# Fitting a minibinder to a response regulator receiver protein

The surface this binder covers is mostly one helix, where small and oily side chains sit among charged ones, together with nearby loops and a bit of strand. It belongs to a response regulator receiver protein from Candidatus Accumulibacter. Nothing here was measured: every structure and every effect on binding is predicted.

Target sequence: MSILIVDDSAVVRAMLREMLARIEGAEVVGEFETPAAAIARIRSNPPDIVLLDIQLVNGSGLEVLRAVSAEQPSVKVLVFTNFAEDVYRKRCLEAGAYAFYDKKSDLHALRQTLSGLAIRAPDSPDGRHAYGPGA

Starting minibinder, 87 residues: SREERRYLASLPPDIRRRIRRFLRIALAAAREVAAAVAASDDPDANSPAGRRRAIRLARRDVLEVMEMIGVPPDPDGPMMDLVLAVV

This is the structural model for those sequences.
């Protein structure tokens, strides 16, 4: 399960890297501080998950969410932000965010969601792998 | 560090693990910032004003994560002092 982090705080990214390193099957494939750099990376090689702060120094993280929803609908965007007023929560969910997490209160919930996705996403338990490839 | 160990030993055991993990993360991030500034060819980054800006950003970031993990924000406390000494 590939994960891309979009957040302009070095300390937050370091904390997220450590949290993700403890989740089996999770791999951080990139980190970005600006919407433009993140969008370019997602277009070239879409990850499974984007961890997105909508409060960015050089633009709004909503730009990333809108671009991903329009161009890469299979990518799950998990918003993780201090900018957690109800109006932004509603806007993000309407724009196609998979989930919305408040940095002040929801770190554990974020971790639980990512752990659940890592268990489901990489493997189907019914033995399809022997069926699928025909090898 | 010896100062880091002394600080951690002064804490109640029930919060010590959480604070130790946070300190490790924050110190690693501060070292990354310090290394980037030291390696920069930009004279503004290595100026006194550039250093003050780097410290200000590091302080903001550390306070953000303190709040995220349920540690009361303390901009002038011993935890902040330990982290900013690296920057």

Each step makes one substitution in the parent, the best design so far. A substitution is carried forward only when its variant becomes the new parent.

## 1. Lysine in place of Arg24

Arg24, on binder helix 2, forms a salt bridge with target Glu18 and sits near the like-charged target Arg22. Switching to lysine leaves predicted binding about as it is. The lysine finds no lasting partner, which suggests this bridge adds little overall.

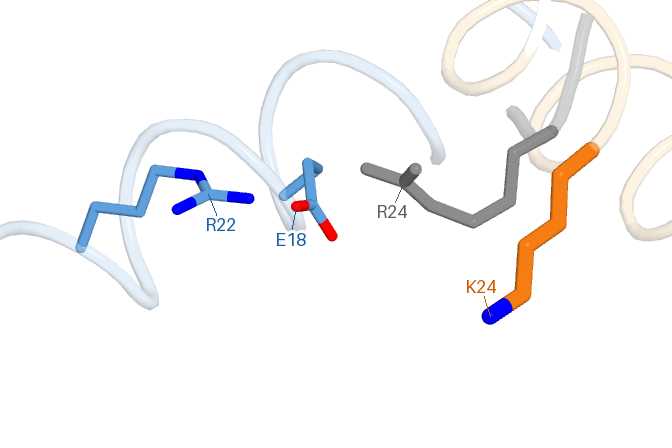
Lysine (orange) in place of Arg24 (gray), with target Glu18 and Arg22 (blue). Each close-up shows one of several predicted models, with close polar atoms joined by dashes; only those that persist from model to model count as bonds in the text.

## 2. Alanine in place of Val62

Consider alanine on binder helix 3, where Val62 just grazes target Val11. Relative to the parent, predicted affinity is lowered. The variant cannot be placed reliably on the target, but the smaller side chain may leave a gap in the packing.

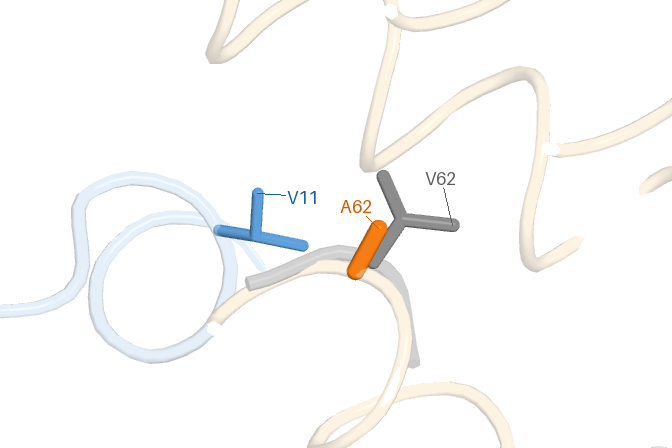
Alanine in place of Val62, with target Val11.

## 3. Lysine in place of Leu57

Leu57, on helix 3, has no consistent contact with the target. All told, the lysine variant is predicted to bind more strongly, and it becomes the parent. Lys57 lies against target Asp8, forming a salt bridge and a hydrogen bond to its backbone, which probably explains the gain. Elsewhere, binder Val65 picks up target Met15, while binder Glu67 leaves target Lys104.

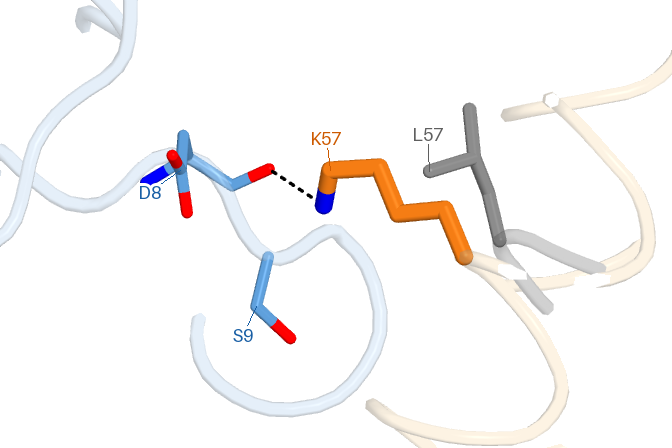
Lysine in place of Leu57, with target Asp8 and Ser9.

## 4. Arginine in place of Asp61

Asp61, on helix 3, rests against target Ser9 and Val11. What arginine does to modelled binding is weaken it greatly. No dependable arrangement of the complex emerges. A long, positive side chain may be hard to fit where a short acid sits.

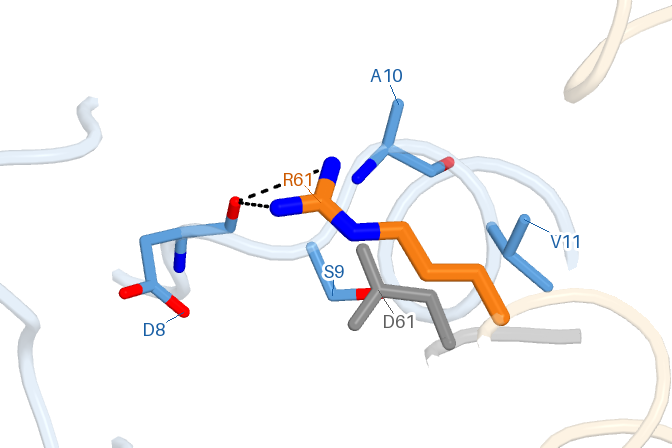
Arginine in place of Asp61, with target Asp8, Ser9, Ala10 and Val11.

## 5. Methionine in place of Ile25

Consider methionine on helix 2, where Ile25 lies across target Ala14, Met15 and Glu18. Computed affinity is essentially unchanged. Methionine covers the same residues, and binder Glu67 regains target Lys104. Either hydrophobic shape, branched or straight, seems to serve.

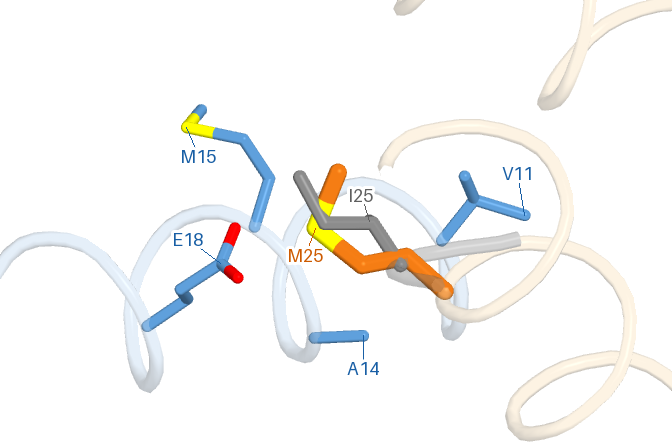
Methionine in place of Ile25, with target Ala14, Met15 and Glu18.

## 6. Tryptophan in place of Glu32

Glu32, on helix 2, makes a salt bridge with target Arg17. The tryptophan variant is expected to bind more weakly. Its position on the target is uncertain, but a bulky neutral ring cannot keep that charge pairing, a plausible cause.

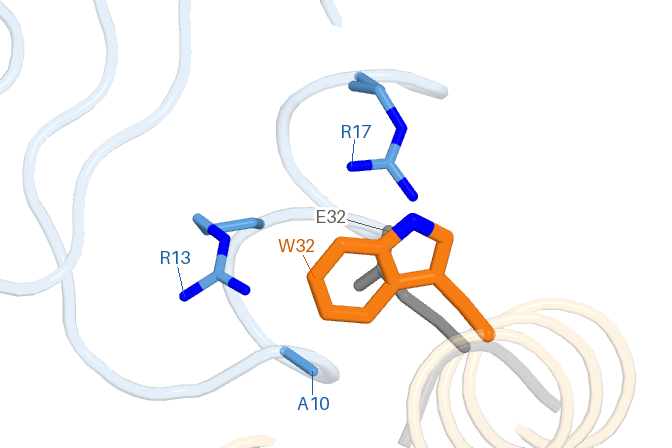
Tryptophan in place of Glu32, with target Ala10, Arg13 and Arg17.

## 7. Glutamate in place of Met68

Met68, on helix 3, nestles against target Met15, Phe80 and Lys103. Glutamate weakens predicted binding sharply. There is no trustworthy structure to inspect, though burying a charge beside methionine and phenylalanine is likely to be costly.

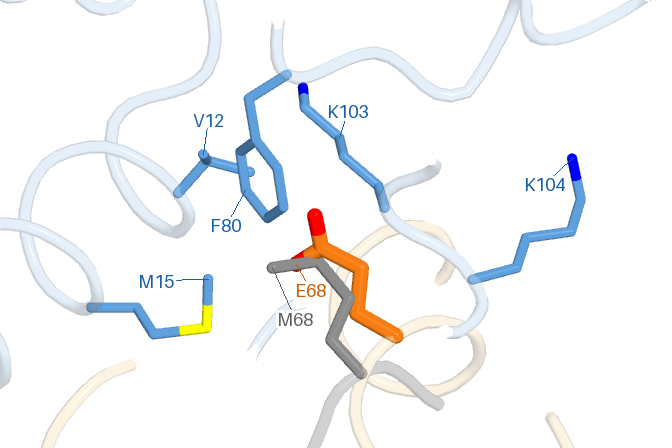
Glutamate in place of Met68, with target Met15, Phe80 and Lys103.

## 8. Asparagine in place of Met68

Consider a neutral amide at the same spot, where methionine meets target Met15, Phe80 and Lys103. Computed affinity falls far below the parent's, and the binding geometry is again unresolved. Charge alone cannot explain both results, so the site probably needs methionine's hydrophobic reach.

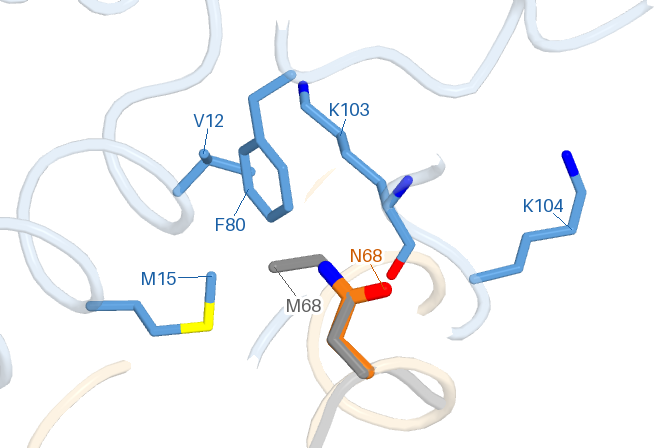
Asparagine in place of Met68, with target Met15, Phe80 and Lys103.

## 9. Lysine in place of Glu64

Glu64, on helix 3, touches and hydrogen-bonds to target Asn82 and forms a salt bridge with target Lys103. Overall, the lysine variant is predicted to bind more weakly. Its contacts cannot be assigned with confidence, but it may crowd or repel target Lys103.

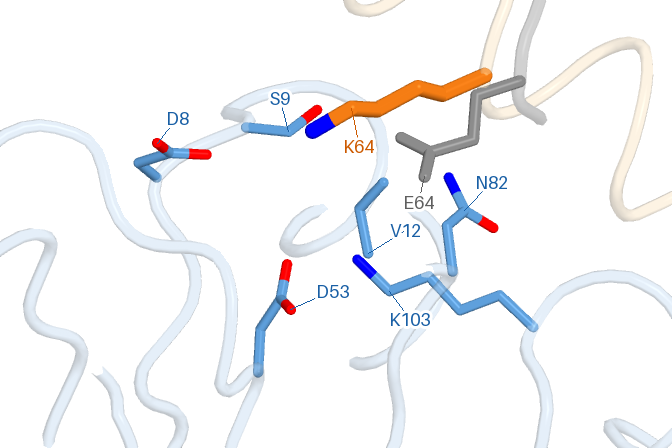
Lysine in place of Glu64, with target Asp53, Asn82 and Lys103.

## 10. Leucine in place of Ala58

Ala58, on helix 3, makes no sustained contact with the target. What leucine does to predicted binding is strengthen it greatly, and it joins Lys57 in the new parent. Leu58 only brushes target Val11, too little to explain so large a gain. It might fill space at the interface edge or steady the binder's helices.

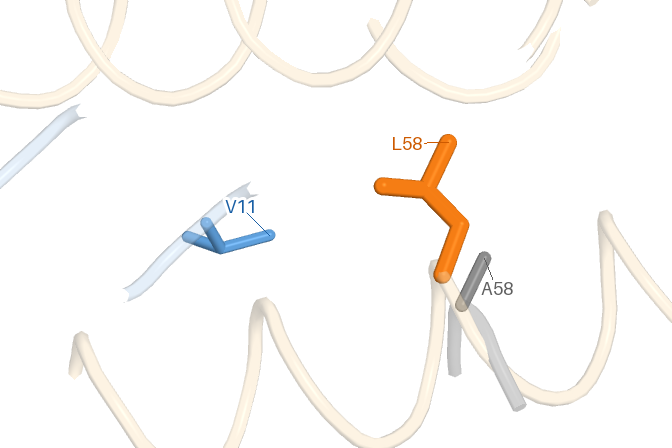
Leucine in place of Ala58, with target Val11.

## 11. Lysine in place of Val65

Consider lysine on helix 3, where Val65 presses against target Val11, Val12 and Met15. Modelled affinity drops steeply. Lysine keeps only Val11, and binder Glu64 loses its hydrogen bond to target Asn82. A long, charged side chain appears ill suited to this oily patch.

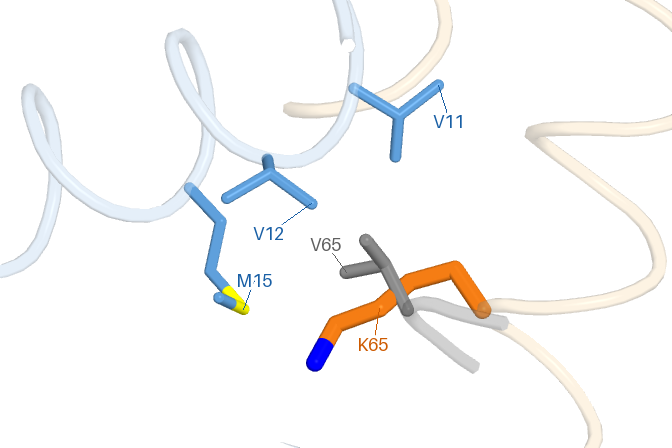
Lysine in place of Val65, with target Val11, Val12 and Met15.

## 12. Tyrosine in place of Glu64

In this parent, Glu64 hydrogen-bonds to target Asn82. All told, the tyrosine variant is expected to bind more weakly. Tyrosine also makes that bond and leans on target Asn82 and Lys103, so the contacts do not explain the loss. Its bulk may be awkward here.

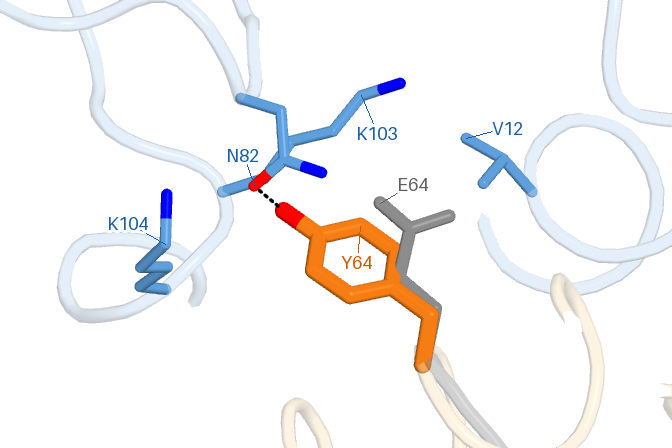
Tyrosine in place of Glu64, with target Asn82 and Lys103.

## 13. Leucine in place of Ala29

Ala29, on helix 2, sits against target Ala10 and Val11. Leucine weakens computed binding severely. It keeps both neighbors, but binder Ile25 loses target Ala14 and Met15, and binder Arg21 loses its salt bridge to target Glu18. Meanwhile binder Phe22 meets target Val11, and binder Glu64 touches target Val12 and nears the like-charged target Asp53. The larger side chain seems to lever the interface out of position.

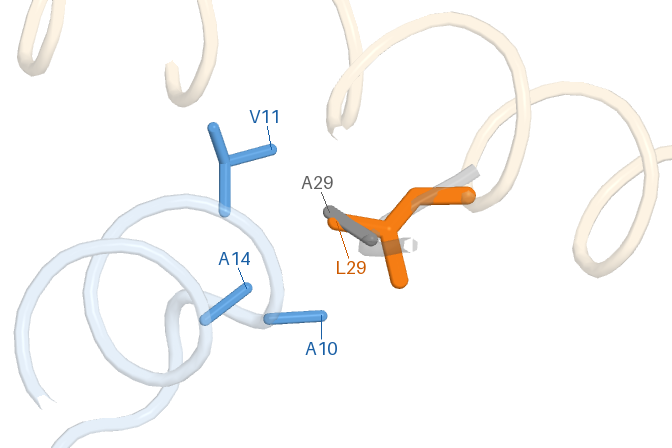
Leucine in place of Ala29, with target Ala10, Val11 and Ala14.

## 14. Methionine in place of Phe22

Consider methionine on helix 2, where Phe22 has no regular partner on the target. Predicted affinity is raised, and this variant becomes the parent. Met22 lightly touches target Val11, and binder Val62 now settles against that residue too. A flexible chain may permit closer packing than the rigid ring does.

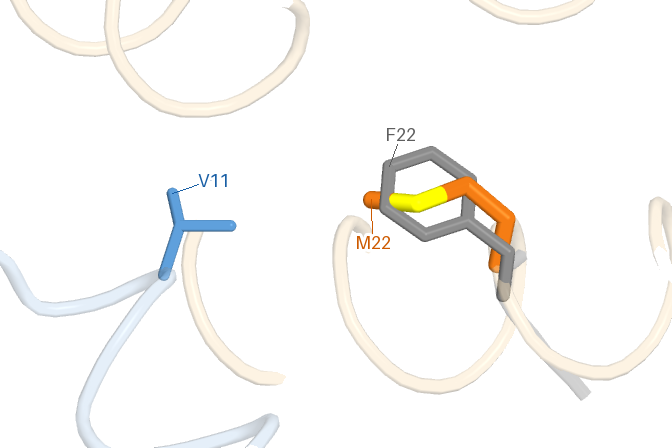
Methionine in place of Phe22, with target Val11.

## 15. Glutamate in place of Met68, in the current parent

With Leu58 and Met22 present, binder Met68 rests against target Lys103. The glutamate variant is predicted to bind far more weakly. It still touches Lys103 but gains no salt bridge, so the likely cost is again a polar group in largely hydrophobic surroundings.

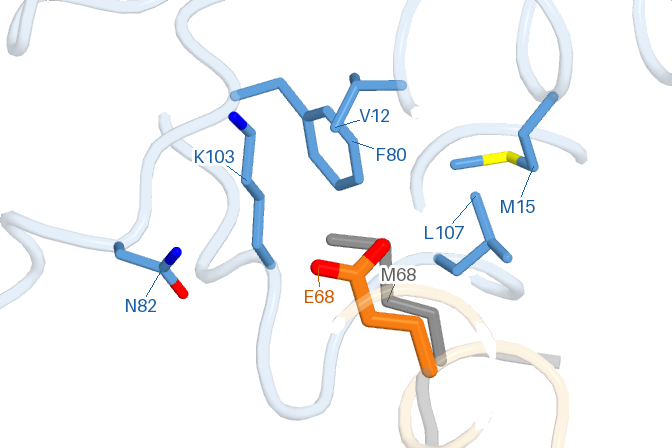
Glutamate in place of Met68, with target Val12, Met15, Phe80 and Lys103.

## 16. Glycine in place of Glu64

Glycine removes the helix 3 side chain that hydrogen-bonds to target Asn82. This leaves modelled binding about where it was. Gly64 holds no steady contact, so the bond looks dispensable. Lysine and tyrosine probably suffer from what they add, more than from the missing glutamate.

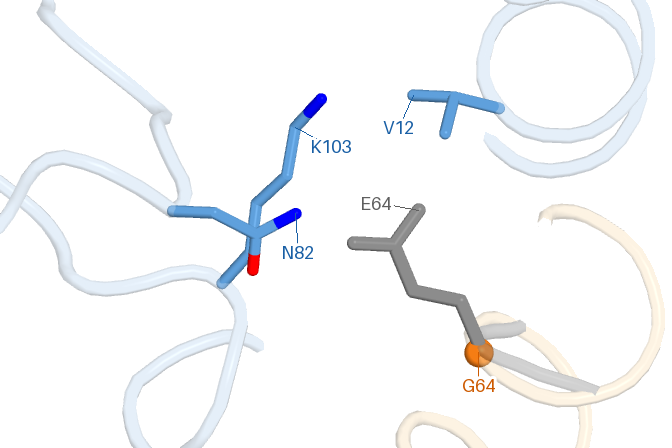
Glycine in place of Glu64, with target Val12, Asn82 and Lys103.

## 17. Isoleucine in place of Val33

Consider isoleucine on helix 2, where Val33 skims target Ala10. Relative to the parent, expected affinity hardly moves. Isoleucine makes fuller contact with Ala10, but a little extra hydrophobic surface apparently buys little here.

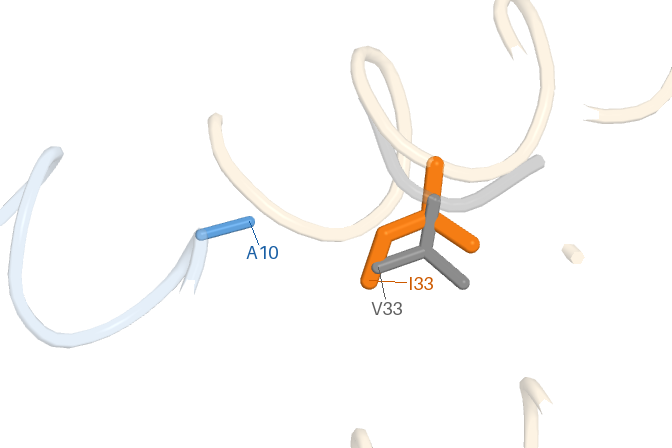
Isoleucine in place of Val33, with target Ala10.

## 18. Asparagine in place of Val65

Val65, on helix 3, still contacts target Val11, Val12 and Met15. The asparagine variant is computed to bind much more weakly. It retains only Val12 of these and hydrogen-bonds to target Asn82, which binder Glu64 releases. Binder Val62 loses target Val11, and binder Met68 trades target Lys103 for Met15. As with lysine, a polar side chain seems a poor exchange for hydrophobic packing.

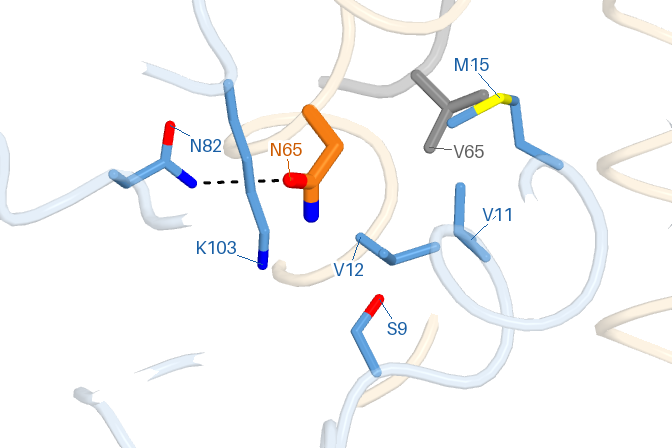
Asparagine in place of Val65, with target Val11, Val12, Met15 and Asn82.

## 19. Glutamate in place of Arg21

Arg21, on helix 2, lies against target Glu18 in a salt bridge, close to the like-charged target Arg22. Reversing the charge leaves predicted binding much as it is. Glu21 makes only glancing contact with Arg22, and relief from repulsion may offset the lost bridge.

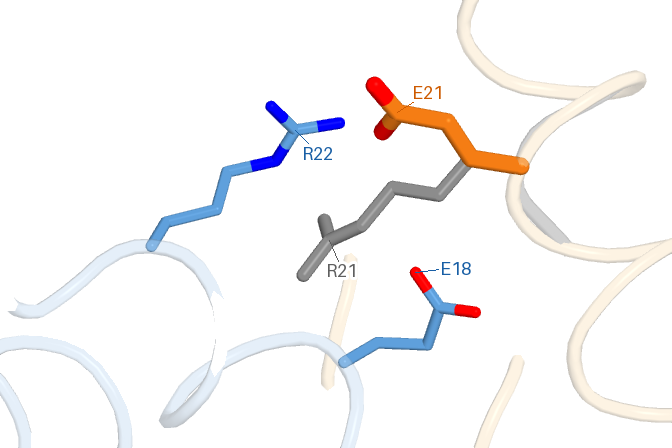
Glutamate in place of Arg21, with target Glu18 and Arg22.

## What this target wants

The best design is the variant from step 14, carrying Met22, Lys57 and Leu58. It is predicted to bind far more strongly than the start, and its interface is modelled with confidence.

Final sequence: SREERRYLASLPPDIRRRIRRMLRIALAAAREVAAAVAASDDPDANSPAGRRRAIRKLRRDVLEVMEMIGVPPDPDGPMMDLVLAVV

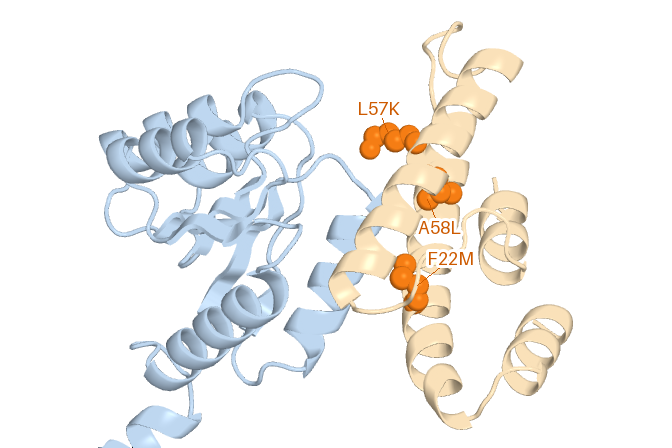
The final complex, with the target pale blue, the binder pale orange and side chains that differ from the start as orange spheres.

The predictions favor hydrophobic packing around target Val11, Val12 and Met15. On the binder, that means valine at 65 and methionine at 68, supported by valine at 62, leucine at 58 and methionine at 22. Position 25 accepts isoleucine or methionine, while position 29, facing target Ala10 and Val11, does far better with small alanine than with leucine.

Around that center, they favor binder Lys57, which pairs with target Asp8 when introduced, though that contact is not evident in the final model. They also favor binder Asp61 beside target Ser9, and binder Glu32 opposite target Arg13 and Arg17. Binder positions 21, 24 and 33 tolerate the substitutions tried, and 64 can shed its side chain.

The changes to avoid, as predicted, are polar or charged residues at 65 and 68, extra bulk at 29 and arginine at 61. Alanine at 62, tryptophan at 32 and lysine or tyrosine at 64 carry smaller but clear costs.